Q: The target is an ArsC family reductase from Salinicola corii, with this sequence: MTITVYGIKTCDTCRKARRQLDELGIPYRYHDLREDGLDPQRLDAFLATAGWQTLLNTRSTTWRQLDAADKEPLDAERARELMLANPTLLKRPLLQRTGPASQDTLIVGFDPARYATLA

The starting minibinder is: GEYSYFEYMDILLRLLKKYGMLNPDMDDYVENFLYYYFYDDDDPGYEERREFVRRLSEDEAFELFLRFVRSR

In silico complex, binder last:
């Protein structure tokens, strides 16, 4: 079983997520979306699991600052293109748990109750 | 006056741009600030914080934001 947290260094909710995992003694890998990037195969796996509407952070400054013409039409393909070009459009933190015998889990956003069940 | 989450974001980003302070870290701090004051309902005093921040003038909001950033 492997847990990876995708986030951004300066994001408060990402720091809260990491603090909780540390306090619970849950090992994880950290992937910084700005420093380490976001490859298409990884994003496509997230999209298949959660869907673009769940993953797209329309409350972000990144979204607010995009030209309106770049956001139309808004559909799965446009959202994917935007998220590849602007990884900070992904909701964060994103927690992915993978394991040989279990179903993959993707927790979108910081959810302390769900995080506690990972122990 | 009684600014919404997105109106606050526009004010802060505009003032940061005006003063040549825009960068990726400051964008992240704007999001942290707005989450703390508008949506962080797990933290004590949430309702008072939300009411307080909604009533600030643009200049008061920017000053509060800068103090928030310095506390990080």
């Amino acid at each position: 079983m492997t847990i990876t947290v995708y986030g951004i260094k300066t994001c408060d909710t990402c720091r809260k997520a990491r603090r909780q995992l540390d306090e619970l003694g849950i090992p994880y890998r950290y992937h910084d979306l700005r420093e380490d990037g976001l490859d298409p195969q990884r994003l496509d796996a997230f999209l298949a699991t959660a869907g673009w509407q769940t993953l797209l952070n329309t409350r972000s400054t990144t979204w607010r600052q995009l030209d309106a013409a770049d956001k139309e039409p808004l559909d799965a393909e446009r959202a994917r293109e935007l998220m590849l070009a602007n990884p900070t459009l992904l909701k964060r933190p994103l927690l992915q748990r993978t394991g040989p015998a279990s179903q993959d889990t993707l927790i979108v956003g910081f959810d302390p109750a769900r995080y506690a069940t990972l122990a | 006056g009684e600014y919404s989450y997105f109106e606050y974001m526009d004010i802060l980003l505009r003032l940061l741009k005006k003063y040549g302070m825009l960068n990726p870290d400051m964008d992240d701090y704007v999001e942290n600030f707005l989450y703390y004051y508008f949506y962080d309902d797990d933290d004590p005093g949430y309702e008072e914080r939300r009411e307080f921040v909604r009533r600030l003038s643009e200049d008061e909001a920017f000053e509060l934001f800068l103090r928030f950033v310095r506390s990080r």

A: All structures and binding effects discussed here are computed predictions, not measurements.

Q: What does the first step, V30T, do?

A: It is predicted to diminish binding sharply. Binder Val30, in helix 2, rests against target Thr61, while the variant has no reliable docked structure. Threonine is similar in size but swaps a methyl for a hydroxyl, so this spot probably needs a nonpolar group. The starting design remains the template, the best design so far, on which each step builds until a variant outdoes it.

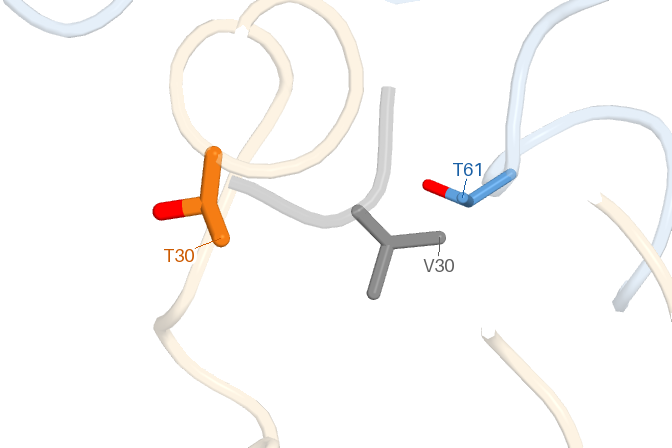
V30T is overlaid on the template's pose near target Thr61, with the old side chain gray, the new one orange and target residues blue. Throughout, dashed lines are the polar contacts of just the one model drawn; the text follows the consensus of the predictions, so the two can differ.

Q: What about D10W+D28Y+N32H+Y39D?

A: Expected affinity is greatly reduced, and the model cannot place the binder with confidence. Binder Asp10 and Asp28 form salt bridges with target Arg64 and Arg34, which neutral aromatic rings cannot replace. Binder Asn32 hydrogen-bonds to target Thr10 and Asp12, and binder Tyr39 lies against target Arg59. Any of these mutations could be responsible.

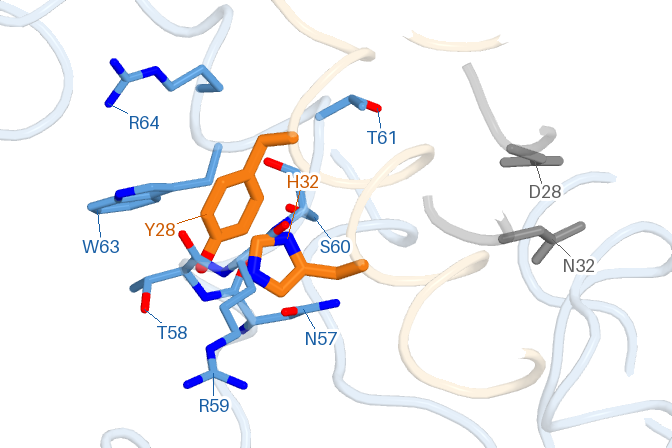
N32H and D28Y are overlaid on the template's pose, with target Asn57 through Thr61, Trp63 and Arg64.

Q: How does Y5R+M9Y+D10S+Y35R fare?

A: This set is predicted to diminish binding severely, leaving the docking uncertain. In helix 1, binder Tyr5 lies along target Arg59 and hydrogen-bonds to its backbone, while binder Met9 fits against target Ser60, Thr61 and Arg64. An arginine beside Arg59 may be repelled, and a rigid tyrosine may not fit where methionine does. The binder also gives up Asp10's charge and the Tyr35 ring that touches target Thr13.

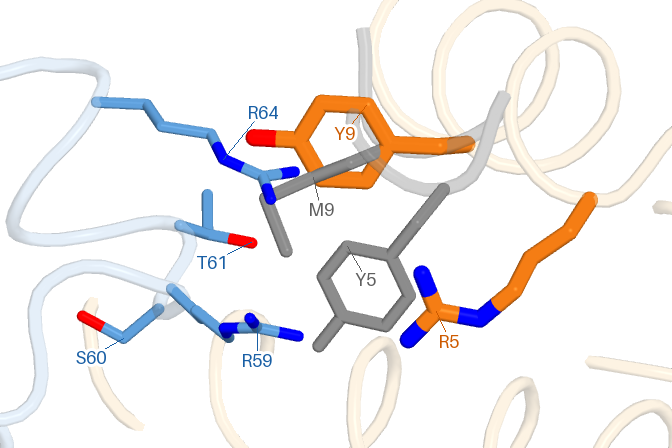
M9Y and Y5R are shown with target Arg59, Ser60, Thr61 and Arg64.

Q: And L13F+E31L+Y35L+F68G?

A: A large reduction in affinity is expected, with no dependable pose. Binder Glu31, in helix 2, pairs with target Arg92 and hydrogen-bonds to target Thr61, and leucine can do neither. Binder Leu13 grows beside target Thr61 and Gln65, while binder Tyr35 shrinks. Binder Phe68 hardly reaches the target, but glycine could destabilize helix 4.

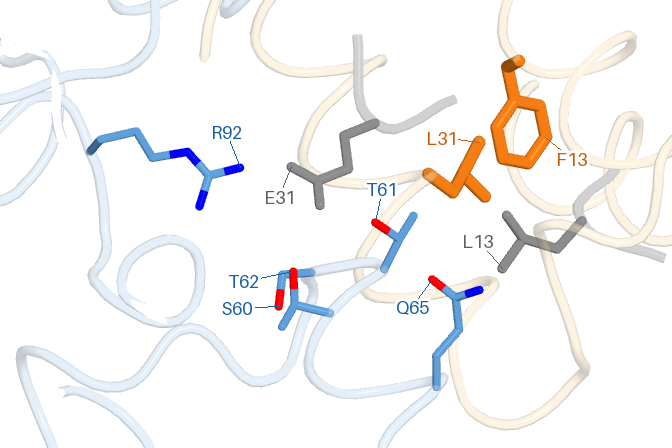
E31L and L13F are superposed on the template's pose near target Ser60, Thr61, Gln65 and Arg92.

Q: What happens with L13K alone?

A: It is predicted to diminish binding markedly. Binder Leu13 sits snugly against target Thr61 and Gln65, whereas lysine only grazes them. Binder Met9 also loses touch with target Ser60, and binder Glu31 trades its hydrogen bonding with target Thr61 for Asn57. A branched nonpolar side chain seems to suit this patch better than a flexible charged one.

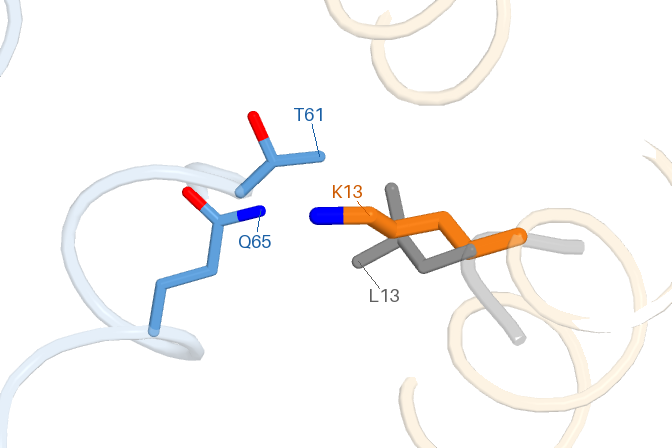
L13K is shown beside target Thr61 and Gln65.

Q: What comes of L22E+N32S?

A: The pair is predicted to boost binding and becomes the template. Binder loop position 22 only brushes target Gln65, before and after. Binder Ser32 keeps the hydrogen bond to target Thr10's backbone but gives up Asn32's contacts with target Asp12.

Elsewhere, binder Asp27's backbone now bonds to target Thr61, and binder Asp28 reaches target Ile8 while losing its hydrogen bond to Thr10. Binder Glu31 switches from target Thr61 to Asn57, as it does with L13K, so that switch alone cannot explain the gain. The smaller serine may let helix 2 settle differently, but neither mutation is tested alone.

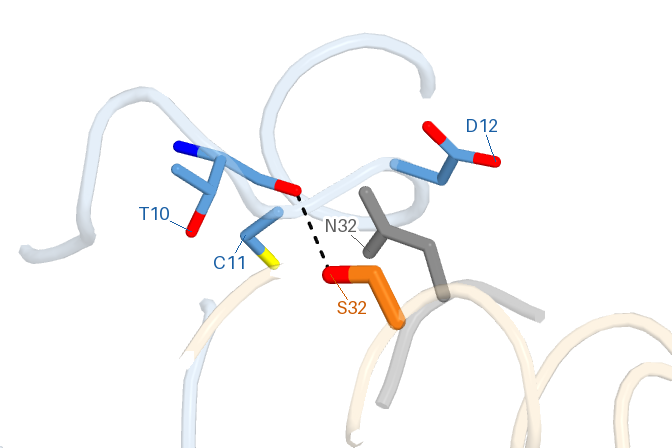
N32S is shown with target Thr10, Cys11 and Asp12.

Q: What does E22K do at that loop position?

A: It is expected to enhance affinity, and Lys22 joins the template. Where glutamate scarcely meets target Gln65, lysine forms a hydrogen bond with it. Its long reach and donor amino group are the likely reasons.

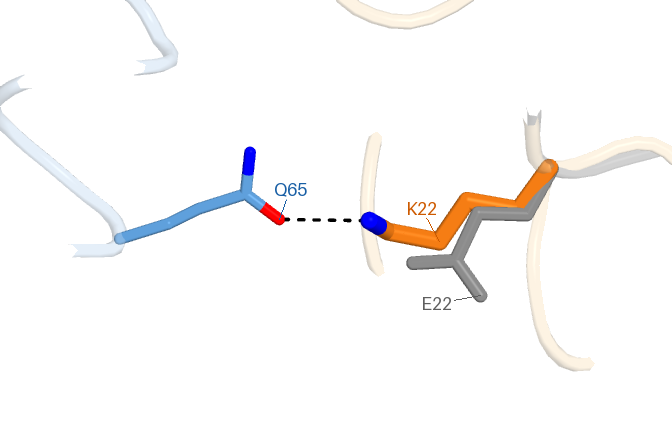
E22K is shown next to target Gln65.

Q: And D42E?

A: Predicted binding is essentially unchanged, so the template keeps Asp42. This binder loop residue forms a salt bridge with target Lys16, whereas glutamate only skims Lys16 and Pro112. That bridge apparently contributes little.

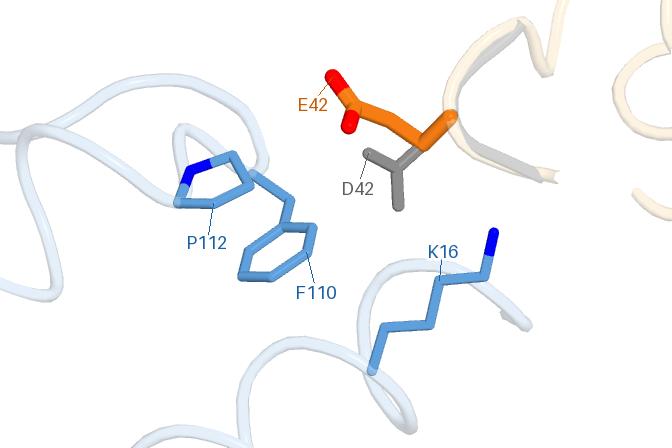
D42E appears with target Lys16, Phe110 and Pro112.

Q: What is the effect of D10E+L13P+D25F+D28L?

A: Affinity is expected to be much reduced, and no convincing complex emerges. Proline probably distorts binder helix 1 where Leu13 meets target Thr61. Replacing binder Asp25 and Asp28 removes the charges that pair with target Lys9 and Arg34, while D10E at least keeps an acid for target Arg64.

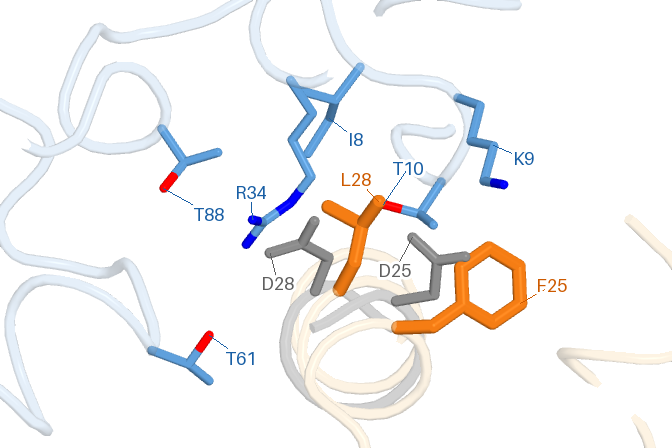
D28L and D25F are overlaid on the template's pose, with target Ile8, Lys9, Thr10 and Arg34.

Q: How about F6I+M9K+D27F+Y36R?

A: These are predicted to diminish binding substantially, with the binder's placement unresolved. Binder Phe6 lies against target Arg59 and Arg64, and isoleucine lacks its flat face. Binder Lys9 would bring a positive charge near Arg64, and binder Phe27 cannot reproduce Asp27's hydrogen bond to target Gln65. Binder Tyr36 has only a glancing contact with target Asp12.

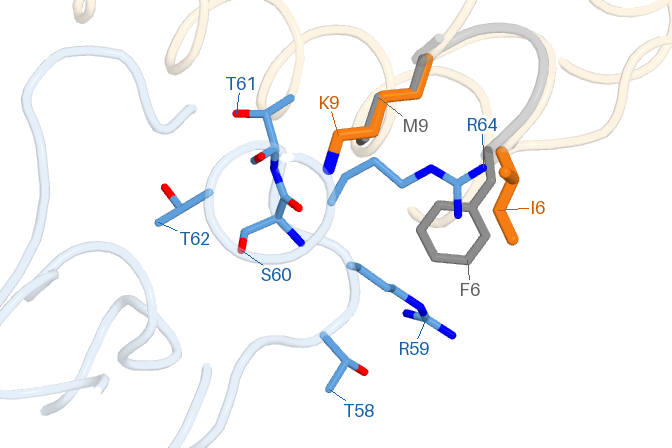
M9K and F6I are superposed on the template's pose near target Arg59, Ser60, Thr61 and Arg64.

Q: What follows from D28Y+E31W?

A: Expected affinity is sharply reduced, and the pose is unreliable. Binder Asp28 pairs with target Arg34, while binder Glu31 engages target Asn57, Ser60 and Arg92. Bulky rings remove those charge pairings and may crowd helix 2.

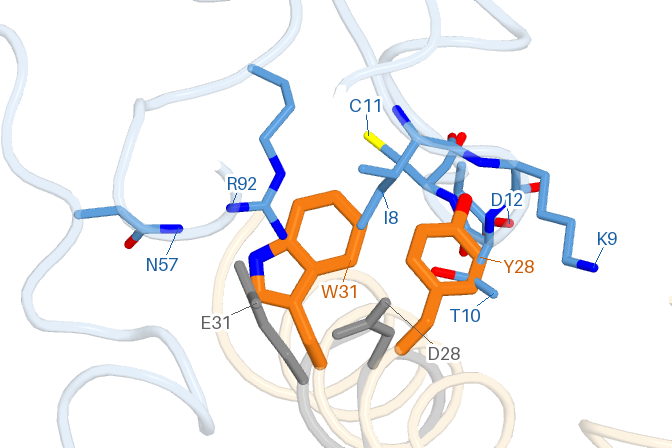
E31W and D28Y are overlaid on the template's pose, with target Ile8 through Asp12, Asn57 and Arg92.

Q: And Y5Q+D10Y?

A: The prediction is greatly diminished binding, without a trustworthy docking. Binder Gln5 has no ring to lay along target Arg59, and binder Tyr10 has no charge to offer target Arg64. Helix 1 probably depends on one or both of those interactions.

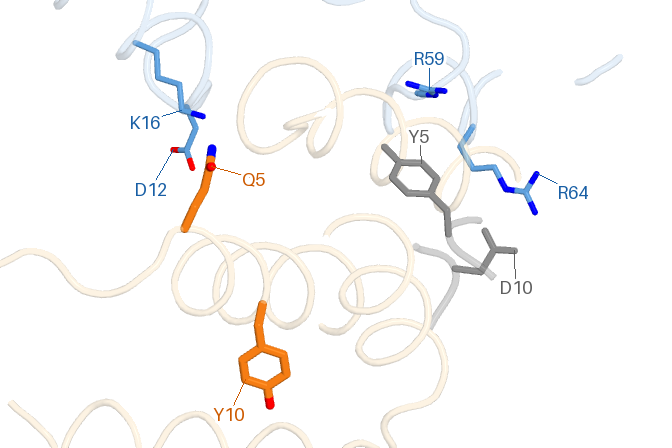
Y5Q and D10Y are superposed on the template's pose, with target residues including Arg59 and Arg64.

Q: What does D10E+P24A+D28V+R72E do?

A: It is expected to reduce affinity considerably. Binder Glu10 keeps the bridge to target Arg64, and position 24 stays marginal. Binder Val28 touches target Ile8, Thr10 and Cys11 but loses the bridge to Arg34, which binder Asp25 picks up. Binder Glu72 drops Arg72's pairing with target Asp12, though it also removes a like charge near target Arg15. Binder Ser32 gains a bond to Asp12's backbone, while binder Asp40 comes unfavorably near that acid. With such mixed changes, the contacts leave the cause unclear.

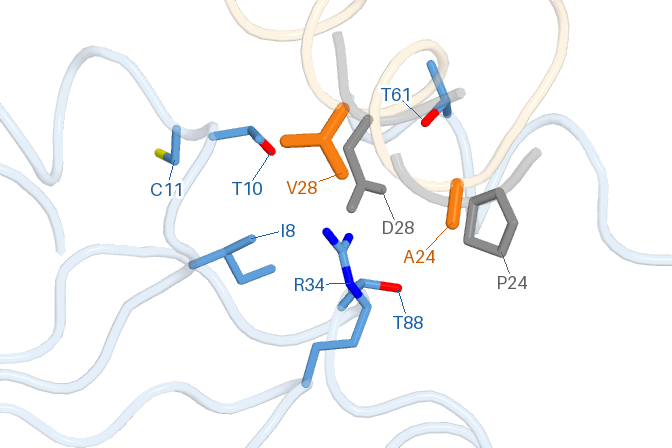
D28V and P24A are shown with target Ile8, Thr10, Cys11 and Arg34.

Q: What about Y8F+P24E+D42Y+Y46I?

A: Together they are predicted to boost binding, and all four enter the template. Binder Glu24 forms a salt bridge with target Arg34, which proline hardly reaches. Binder Tyr42 exchanges a seemingly dispensable bridge for packing against target Lys16, Phe110 and Pro112, a surface suited to a ring. Binder positions 8 and 46 make no lasting target contact either way. The new contacts plausibly explain the gain, but their shares are unknown.

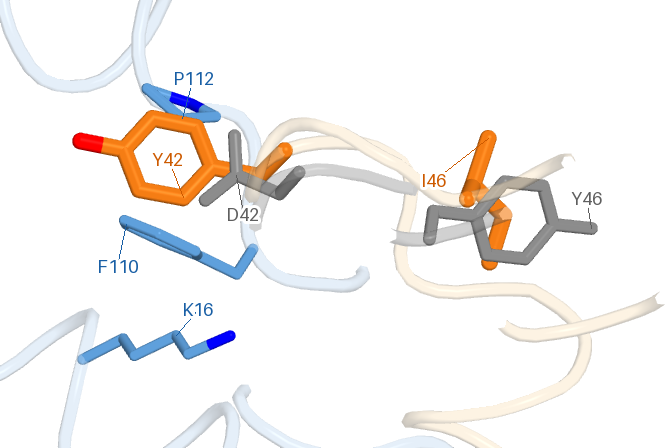
D42Y and Y46I are shown with target Lys16, Phe110 and Pro112.

Q: How does E24A+D27E+Y29F+V30M compare?

A: Predicted binding is strongly diminished, and the model finds no convincing arrangement. Binder Ala24 cannot pair with target Arg34. Longer side chains at binder positions 27 and 30 may disturb the fit around target Thr61 and Gln65, and binder Tyr29, beside target Thr10, loses its hydroxyl.

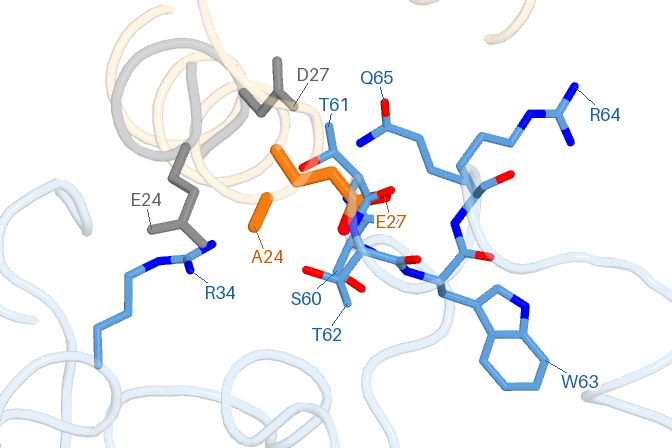
D27E and E24A are overlaid on the template's pose, with target Arg34 and Ser60 through Gln65.

Q: And D10S+L13Q+Y35W+D43T?

A: These are expected to reduce affinity by a wide margin. Binder Ser10 and Thr43 make hydrogen bonds to target Arg64 and Lys16 in place of salt bridges. Binder Gln13 touches target Thr61 but not Gln65, and binder Lys22 loses Gln65 too. At binder position 35, the ring shifts from target Thr13 to Arg59. A new bond from binder Ser32 to target Asp12's backbone apparently cannot compensate.

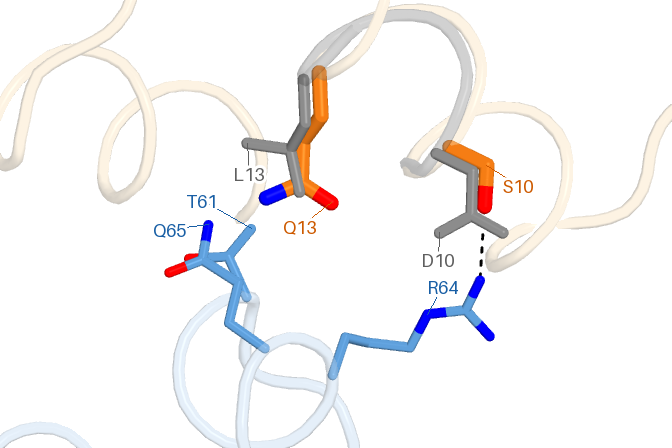
L13Q and D10S are shown with target Thr61, Arg64 and Gln65.

Q: What does Y5W+M9Q+D27Y+S32G give?

A: It is predicted to diminish binding heavily, leaving the pose in doubt. Binder Trp5 adds bulk at target Arg59, and binder Gln9 brings polarity against target Thr61. Binder Tyr27 replaces the acid that bonds to target Gln65, while binder Gly32 lacks a hydroxyl for target Thr10's backbone. No single cause can be separated out.

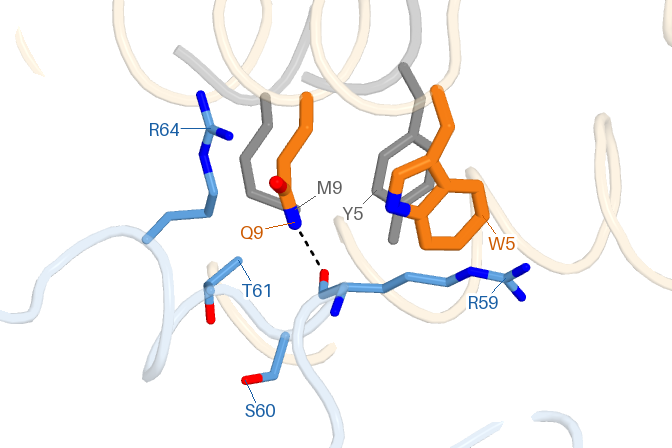
M9Q and Y5W are shown with target Arg59, Ser60, Thr61 and Arg64.

Q: Which design is best overall?

A: The template carrying Y8F+L22K+P24E+N32S+D42Y+Y46I has a confidently modelled interface and is predicted to bind far better than the start. Its sequence is: GEYSYFEFMDILLRLLKKYGMKNEDMDDYVESFLYYYFYDDYDPGIEERREFVRRLSEDEAFELFLRFVRSR

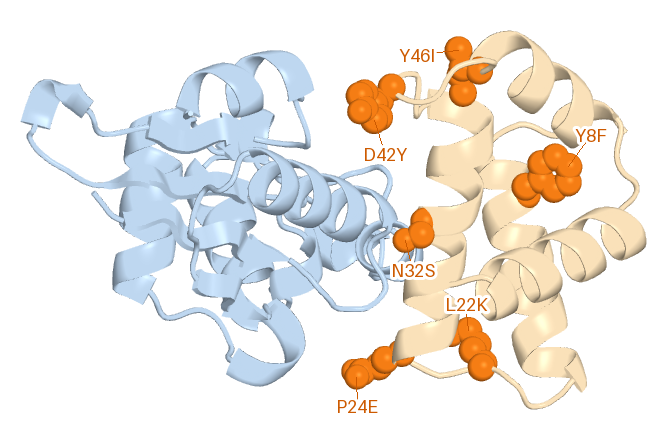
The final complex has the target in pale blue, the binder in pale orange and side chains that differ from the start as orange spheres.

Q: What does this target want from a binder?

A: The predictions favor nonpolar packing around target Thr61, surrounded by acids facing the target's positive charges. Single mutations give the clearest support to binder Leu13 and Val30 at Thr61, and to binder Lys22 as a donor to target Gln65.

Combined mutations suggest keeping binder Met9 in that patch, rings at binder positions 5, 6 and 39 against target Arg59, and binder Asp27 by Gln65. They also favor acids at binder position 10 for target Arg64, 24 and 28 for Arg34, 25 for Lys9, and 31 for Arg92. A small serine at binder position 32 and an aromatic at 42, over target Phe110 and Pro112, accompany predicted gains.

The predictions argue against polar or charged replacements at binder positions 9, 13 and 30, and against trading the central acids at 10, 27, 28 and 31 for neutral or bulky side chains.